Sequence changes in a minibinder against a bacterial DUF4926 domain-containing protein

An exposed phenylalanine on a strand marks the site on the target, a bacterial DUF4926 domain-containing protein. Around it lie further hydrophobic strand residues and a rim of arginines and aspartates.

Target sequence: MTATALRQAIDSGKPFRLRSGDGAVIDVPTRDHAFVNPTGRLVVVFTDDDGARVLDVALVTAIDYDKAPEDLSGNGGR

Starting sequence of the 82-residue minibinder: SMIAAVRMLISDFKEGAEVDKAELNEDGVRYLKSQAKKLLRFVKAQGRPEYAGVIKEIEDLIPLLSKTIPEVQEGLARAANN

Co-folded model of the target and the binder:
């Protein structure tokens, strides 16, 4: 994964998950949970238990967006 | 831990800002300031007293990122005119 693509995913404001090459899956619930360092080599994702994951951006293999299922009919208010 | 990761980010932001200032990269410094503010907002939102130390560290970082390269150059130019 490139740092540019990861920064764009974070700035989108949509929840997403990171997949790493070792099979780890990390939730990014809001844009404020994830920070790419200035060199673009590392991403820090804060977790719910006062923890953090620090990942090598090069080892991130996928970004999985959660679909926000909105009812596409005009009657499906949420 | 969150505290350790926050301190790592503070260190990285300081280091990146020094590089950006040396390269006269005003946009880079502005980006780092926005990231520091985002980090501050997140850590404050956790509402935990044990984070007071890292909150202060981020608050101390942000003014350093506000002192931009053009401001320093302008100050030197005014001194030279005296």

All structures and effects described here come from computation, not from experiment.

In the starting design, binder helix 1 lies across target F35, V44, F46 and V54. Helix 2 also covers target F35 and reaches R31 and D32, while the following loop and helix 3 meet target D50.

The first candidate is Y31→E + L39→W + F42→Y, all in helix 2. Binder Y31 hydrogen-bonds to target R7, L39 rests on target F35 and F46, and F42 contacts target D32, H33 and F46. After these changes, the binder is predicted to hold the target far more loosely than the starting design does. No reliable complex emerges. The larger rings may crowd the interface, but no single change can be blamed.

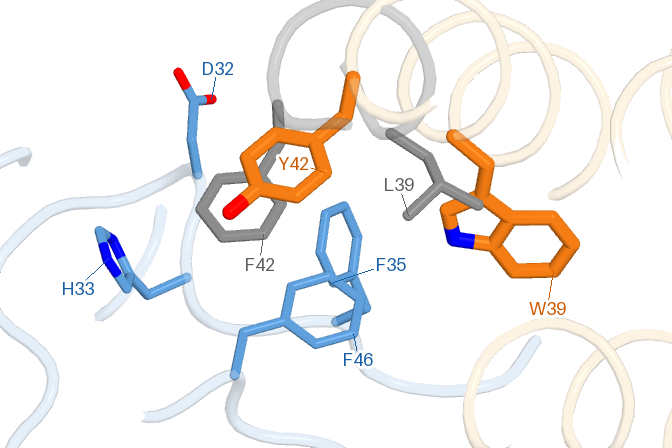
F42→Y and L39→W near target D32, H33, F35 and F46, with old side chains gray, new ones orange and target residues blue. Dashes in these pictures mark polar contacts in a single prediction; the text goes by what most predictions agree on, which may be fewer bonds.

In K38→R + L39→M + P63→D, the original lysine hydrogen-bonds to the backbone of target R31 and A34, the leucine touches target F35 and F46, and the helix 3 proline has no lasting contact. This variant is predicted to bind more strongly, and it becomes the running best. The arginine keeps the backbone bonds and also leans on target R31, while the methionine retains target F35. Either might fit better, but their effects are not separated.

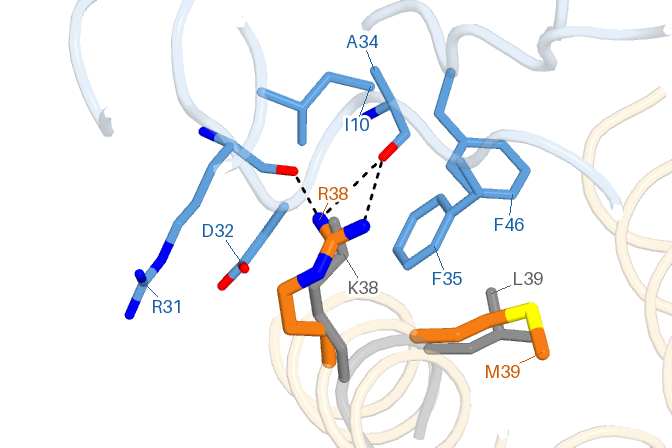
K38→R and L39→M beside target R31, A34, F35 and F46.

R38→L + R41→Y + F42→I replaces that backbone-bonding arginine, the arginine salt-bridged to target D32, and the ring against target D32, H33 and F46. The predicted outcome, relative to the running best, is a large loss. The binder cannot be placed reliably, perhaps because helix 2 gives up neighboring polar and hydrophobic contacts at once.

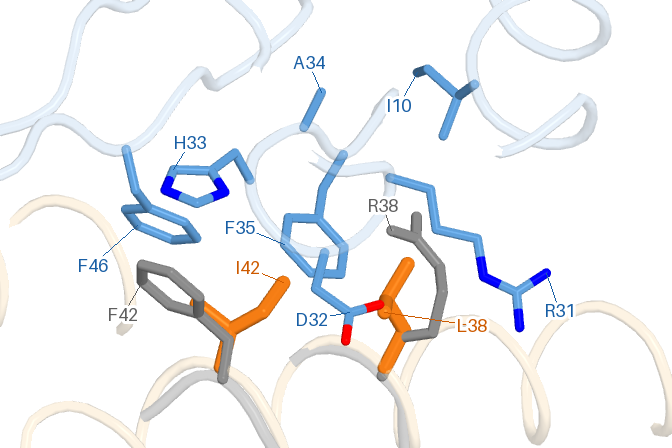
R38→L and F42→I, overlaid on the earlier pose, near target R31, D32 and F46.

R41→Y + R48→I removes the salt bridge to target D32 and a loop arginine that only grazes target D50. Next to the running best, the variant is predicted to bind about equally well, and it is not kept. The tyrosine brushes target D32 and the isoleucine finds no steady partner, so the bridge appears dispensable in this setting.

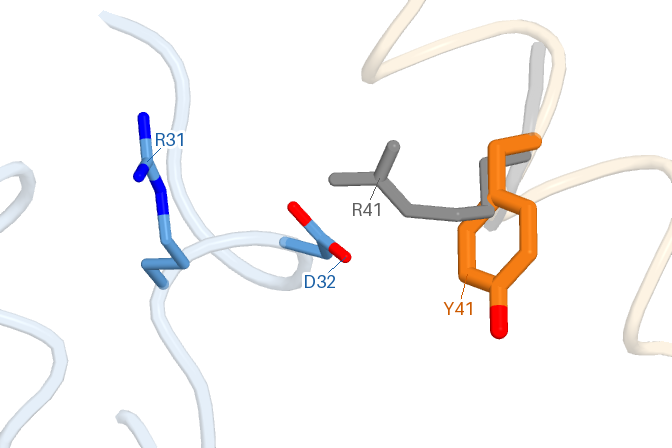
R41→Y beside target R31 and D32.

L9→V + D12→E alters helix 1, where the leucine contacts target F35, N37 and V44, and the aspartate hydrogen-bonds to target N37 and touches P38. Computationally, this binder compares unfavorably with the running best. The valine reaches only target V44, and the glutamate keeps the hydrogen bond but leaves target P38. Sparser packing is a plausible cause.

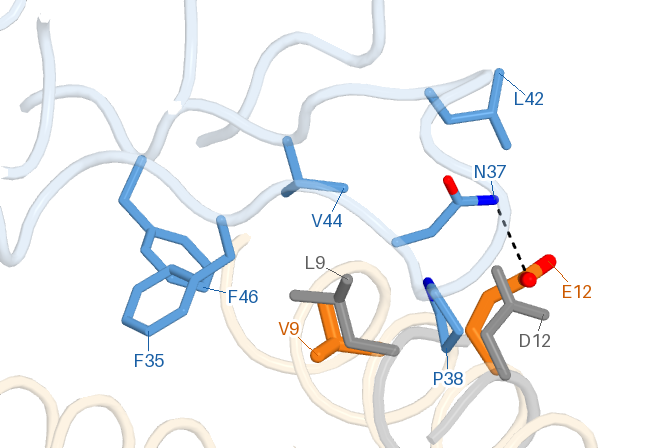
L9→V and D12→E with target F35, N37, P38 and V44.

L9→H + M39→Q + R41→F changes two hydrophobic residues lying on target F35, along with the arginine paired with target D32. By the model's reckoning, the variant is a much weaker binder than the running best. It has no dependable bound arrangement. Burying polar histidine and glutamine against a hydrophobic surface may be costly.

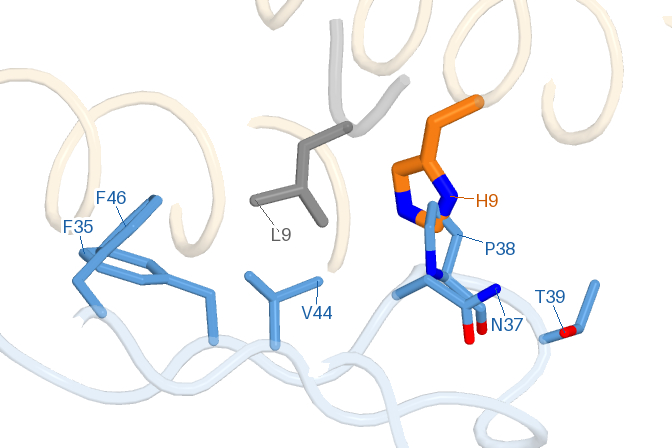
L9→H, overlaid on the earlier pose, near target F35, N37 and V44.

In A5→L + Q35→M, the alanine lightly touches target V44, F46 and A52, and the glutamine skims target F35. After these changes, the binder is expected to hold on about as tightly as the running best, which stays in place. The leucine packs against target V44, A52 and V54, but binder M8 leaves target V54 and binder R38 loses its bond to target A34. Gains and losses may cancel.

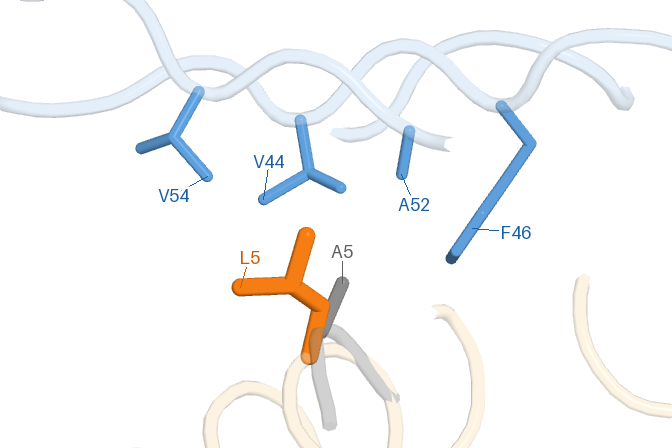
A5→L among target V44, F46, A52 and V54.

F13→Y + F42→V changes one ring lying on target P38 and another against target D32, H33 and F46. The variant is expected to bind about as strongly as the running best and is not carried forward. The tyrosine stays on target P38, and the valine meets target D32, F35 and F46, suggesting that binder position 42 can do without a ring.

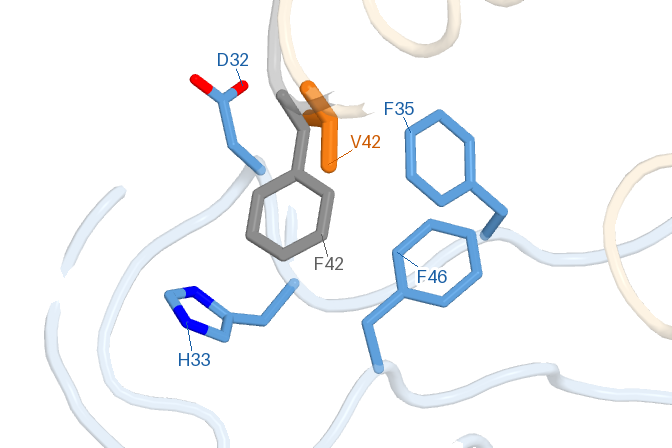
F42→V with target D32, H33, F35 and F46.

G16→V + R41→Y replaces a helix 1 glycine that scarcely reaches target P38 and the arginine bridging to target D32. Against the running best, the computed outcome is a loss. The valine now rests on target P38, but the bridge goes and binder D12 no longer packs against target N37. Since R41→Y is tolerated alongside R48→I, the valine may be responsible, though it is not tested alone.

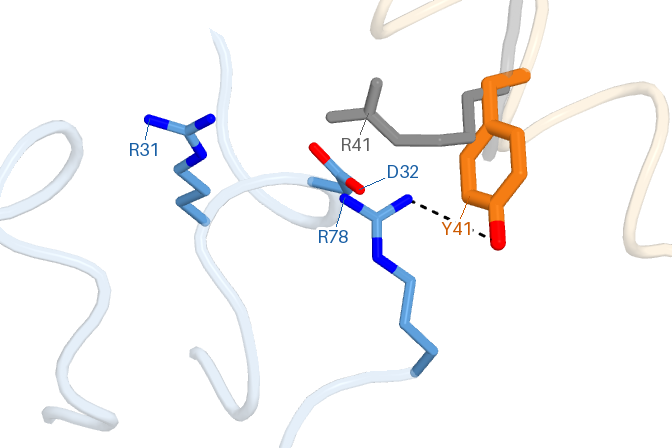
R41→Y near target R31, D32 and R78.

In M2→E + R41→E, the methionine contacts target F46 and D50 and shares a backbone hydrogen bond with the latter, while the arginine pairs with target D32. Next to the running best, the variant is modelled to bind worse. Binder E2 keeps the packing but loses the backbone bond, E41 has no steady contact, and binder Y51 releases target D50. Repulsion from the target's aspartates is a likely reason.

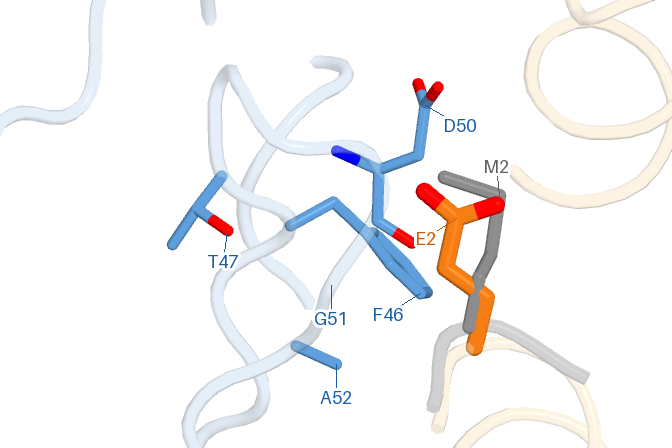
M2→E beside target F46, D50 and G51.

L9→F + R48→E + Y51→K changes the leucine on target F35, N37 and V44, the arginine near target D50, and the tyrosine hydrogen-bonded to that aspartate. Computationally, this binder compares very unfavorably with the running best. The phenylalanine adds target V36 and the lysine bridges to target D50, but the glutamate puts a like charge beside it. Binder R38 also loses its backbone bonds, so the bulky ring may be shifting the helices.

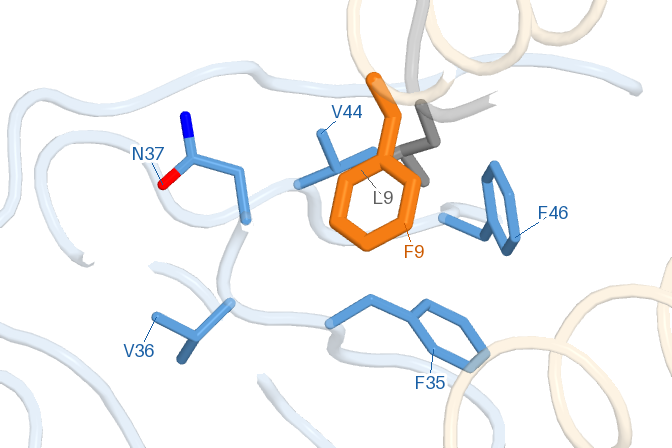
L9→F with target F35, V36, N37 and V44.

R38→K + D63→A replaces the arginine bonded to the backbone of target R31 and A34, and an aspartate with no lasting contact. By the model's reckoning, the variant is about as good a binder as the running best, which is retained. The lysine makes the same bonds. This suggests that the earlier gain owes more to L39→M, or to removing binder P63, than to the arginine.

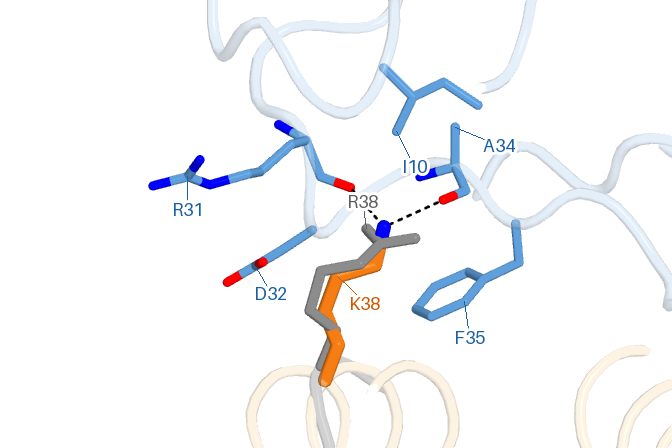
R38→K beside target R31, D32, A34 and F35.

In Q35→E + A79→L, the glutamine only skims target F35, and the helix 3 alanine makes no steady contact. After these changes, the binder is predicted to hold the target more tightly, and it becomes the running best. The glutamate still only skims target F35 and the leucine has no regular partner, so the contacts do not explain the gain.

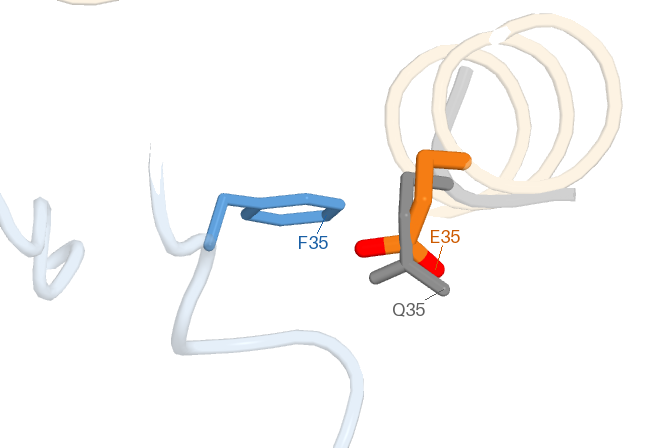
Q35→E next to target F35.

L9→F + R41→N changes the leucine on target F35, N37 and V44 and the arginine paired with target D32. The variant is predicted to bind much less strongly than the running best. The ring meets the same residues as the leucine, while the asparagine loses contact and binder R38 takes over the salt bridge. Both candidates with binder F9 fare badly, hinting that it is too large, although neither isolates it.

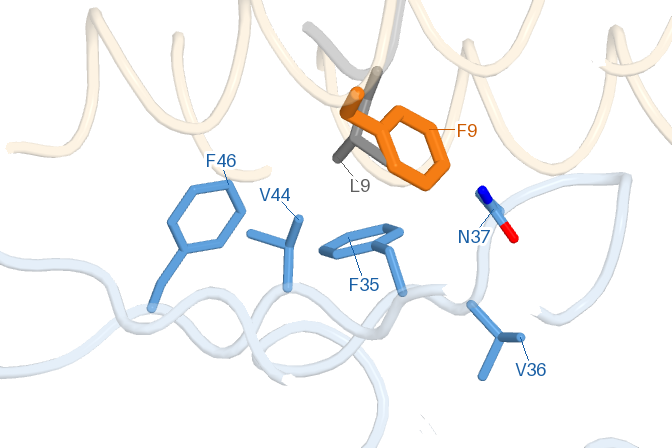
L9→F against target F35, N37, V44 and F46.

In R38→Y + E50→R, the old arginine bonds to the backbone of target R31 and A34 but sits near the positive charge of R31, and the helix 3 glutamate has no steady contact. The predicted outcome is a gain, making this the running best. The tyrosine lies against target R31 and F35, the new arginine forms a salt bridge with target D50, and binder E35 now pairs with target R31. Better charge matching may outweigh the lost backbone bonds.

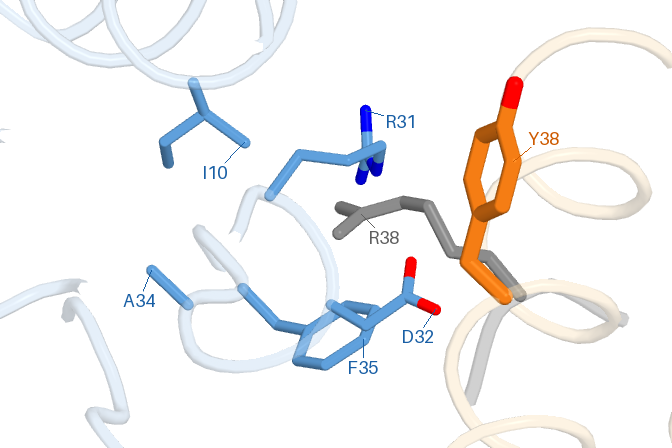
R38→Y with target R31, D32, A34 and F35.

E35→L + R41→L replaces the helix 2 residues that bridge to target R31 and D32, respectively. Next to the running best, the variant is predicted to bind far worse. No trustworthy complex is obtained. Leucines cannot form salt bridges, which may leave this charged edge unanchored.

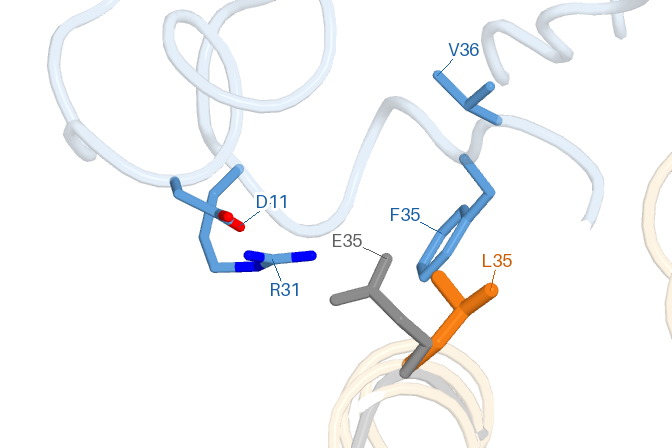
E35→L, overlaid on the earlier pose, near target D11, R31 and F35.

S1→D + R48→Q + Y51→E centers on target D50, which the serine grazes, the arginine now salt-bridges and the tyrosine hydrogen-bonds. Computationally, this binder compares very unfavorably with the running best. The aspartate and glutamine make only glancing contact, and the glutamate has none that lasts. Exchanging the partners of target D50 for acidic or neutral groups probably turns attraction into repulsion.

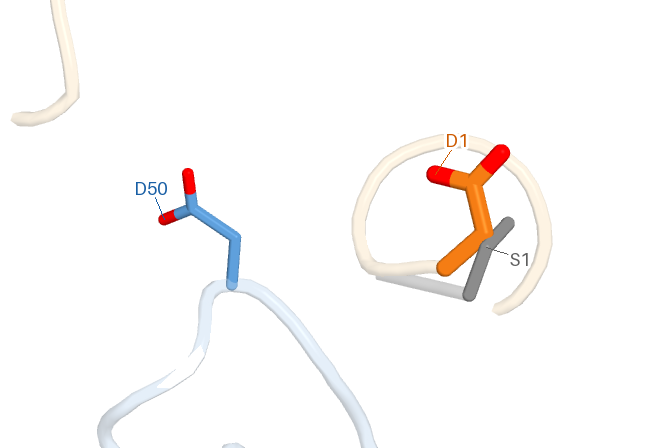
S1→D beside target D50.

E35→L + F42→S removes the bridge to target R31 and the ring on target D32, H33 and F46. By the model's reckoning, the variant is a far weaker binder than the running best. Its position on the target is uncertain. Serine may be too small and polar to cover target F46, compounding the loss of the charge pair.

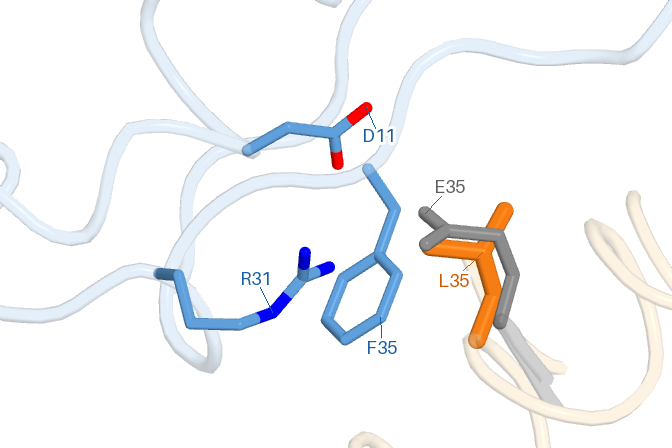
E35→L, superimposed on the earlier pose, with target D11, R31 and F35.

E35→Y + Y51→N replaces the glutamate paired with target R31 and the tyrosine bonded to target D50. After these changes, the binder is expected to hold the target far more loosely than the running best does. No convincing arrangement is found, possibly because polar contacts are lost on two sides of the site.

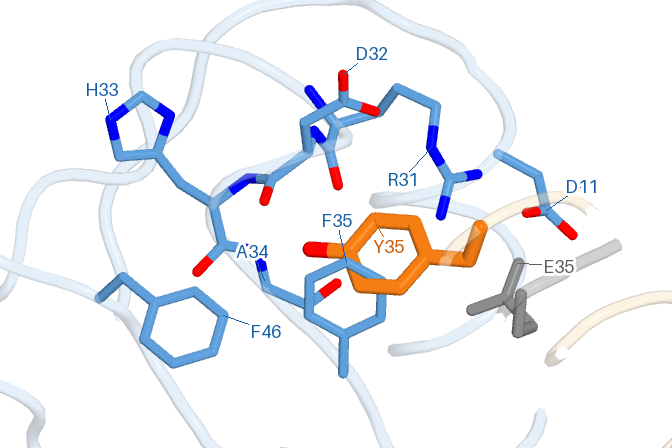
E35→Y, overlaid on the earlier pose, near target D11, R31, D32 and F35.

The best design overall is the one reached with R38→Y + E50→R, and it is predicted to bind far better than the start. Relative to the starting sequence, it carries Q35→E + K38→Y + L39→M + E50→R + P63→D + A79→L.

Final sequence: SMIAAVRMLISDFKEGAEVDKAELNEDGVRYLKSEAKYMLRFVKAQGRPRYAGVIKEIEDLIDLLSKTIPEVQEGLARLANN

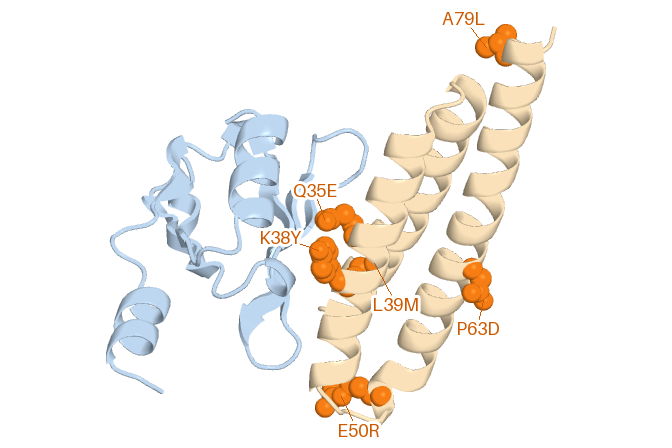
The final complex, with the target pale blue, the binder pale orange and side chains that differ from the start as orange spheres.

The predictions favor a hydrophobic center with closely matched side chain sizes. Binder M2, V6 and F42 cover target F46, binder L9, Y38 and M39 surround target F35, binder M8 lies on target L42 and V54, and binder F13 and L32 meet target P38. Leucine appears best at binder position 9, and position 42 accepts valine in one combination.

At the rim, the predictions favor complementary polar groups: binder D12 at target N37, binder E35 at target R31, and binder R48, R50 and Y51 around target D50. Binder R41 pairs with target D32, and most candidates lacking it fare worse, though one does not. Because changes come in groups, the cautions are inferences: avoid acidic residues near target D50 or D32, polar residues in the hydrophobic center, smaller or bulkier replacements for binder L9, and the loss of binder E35 once it pairs with target R31.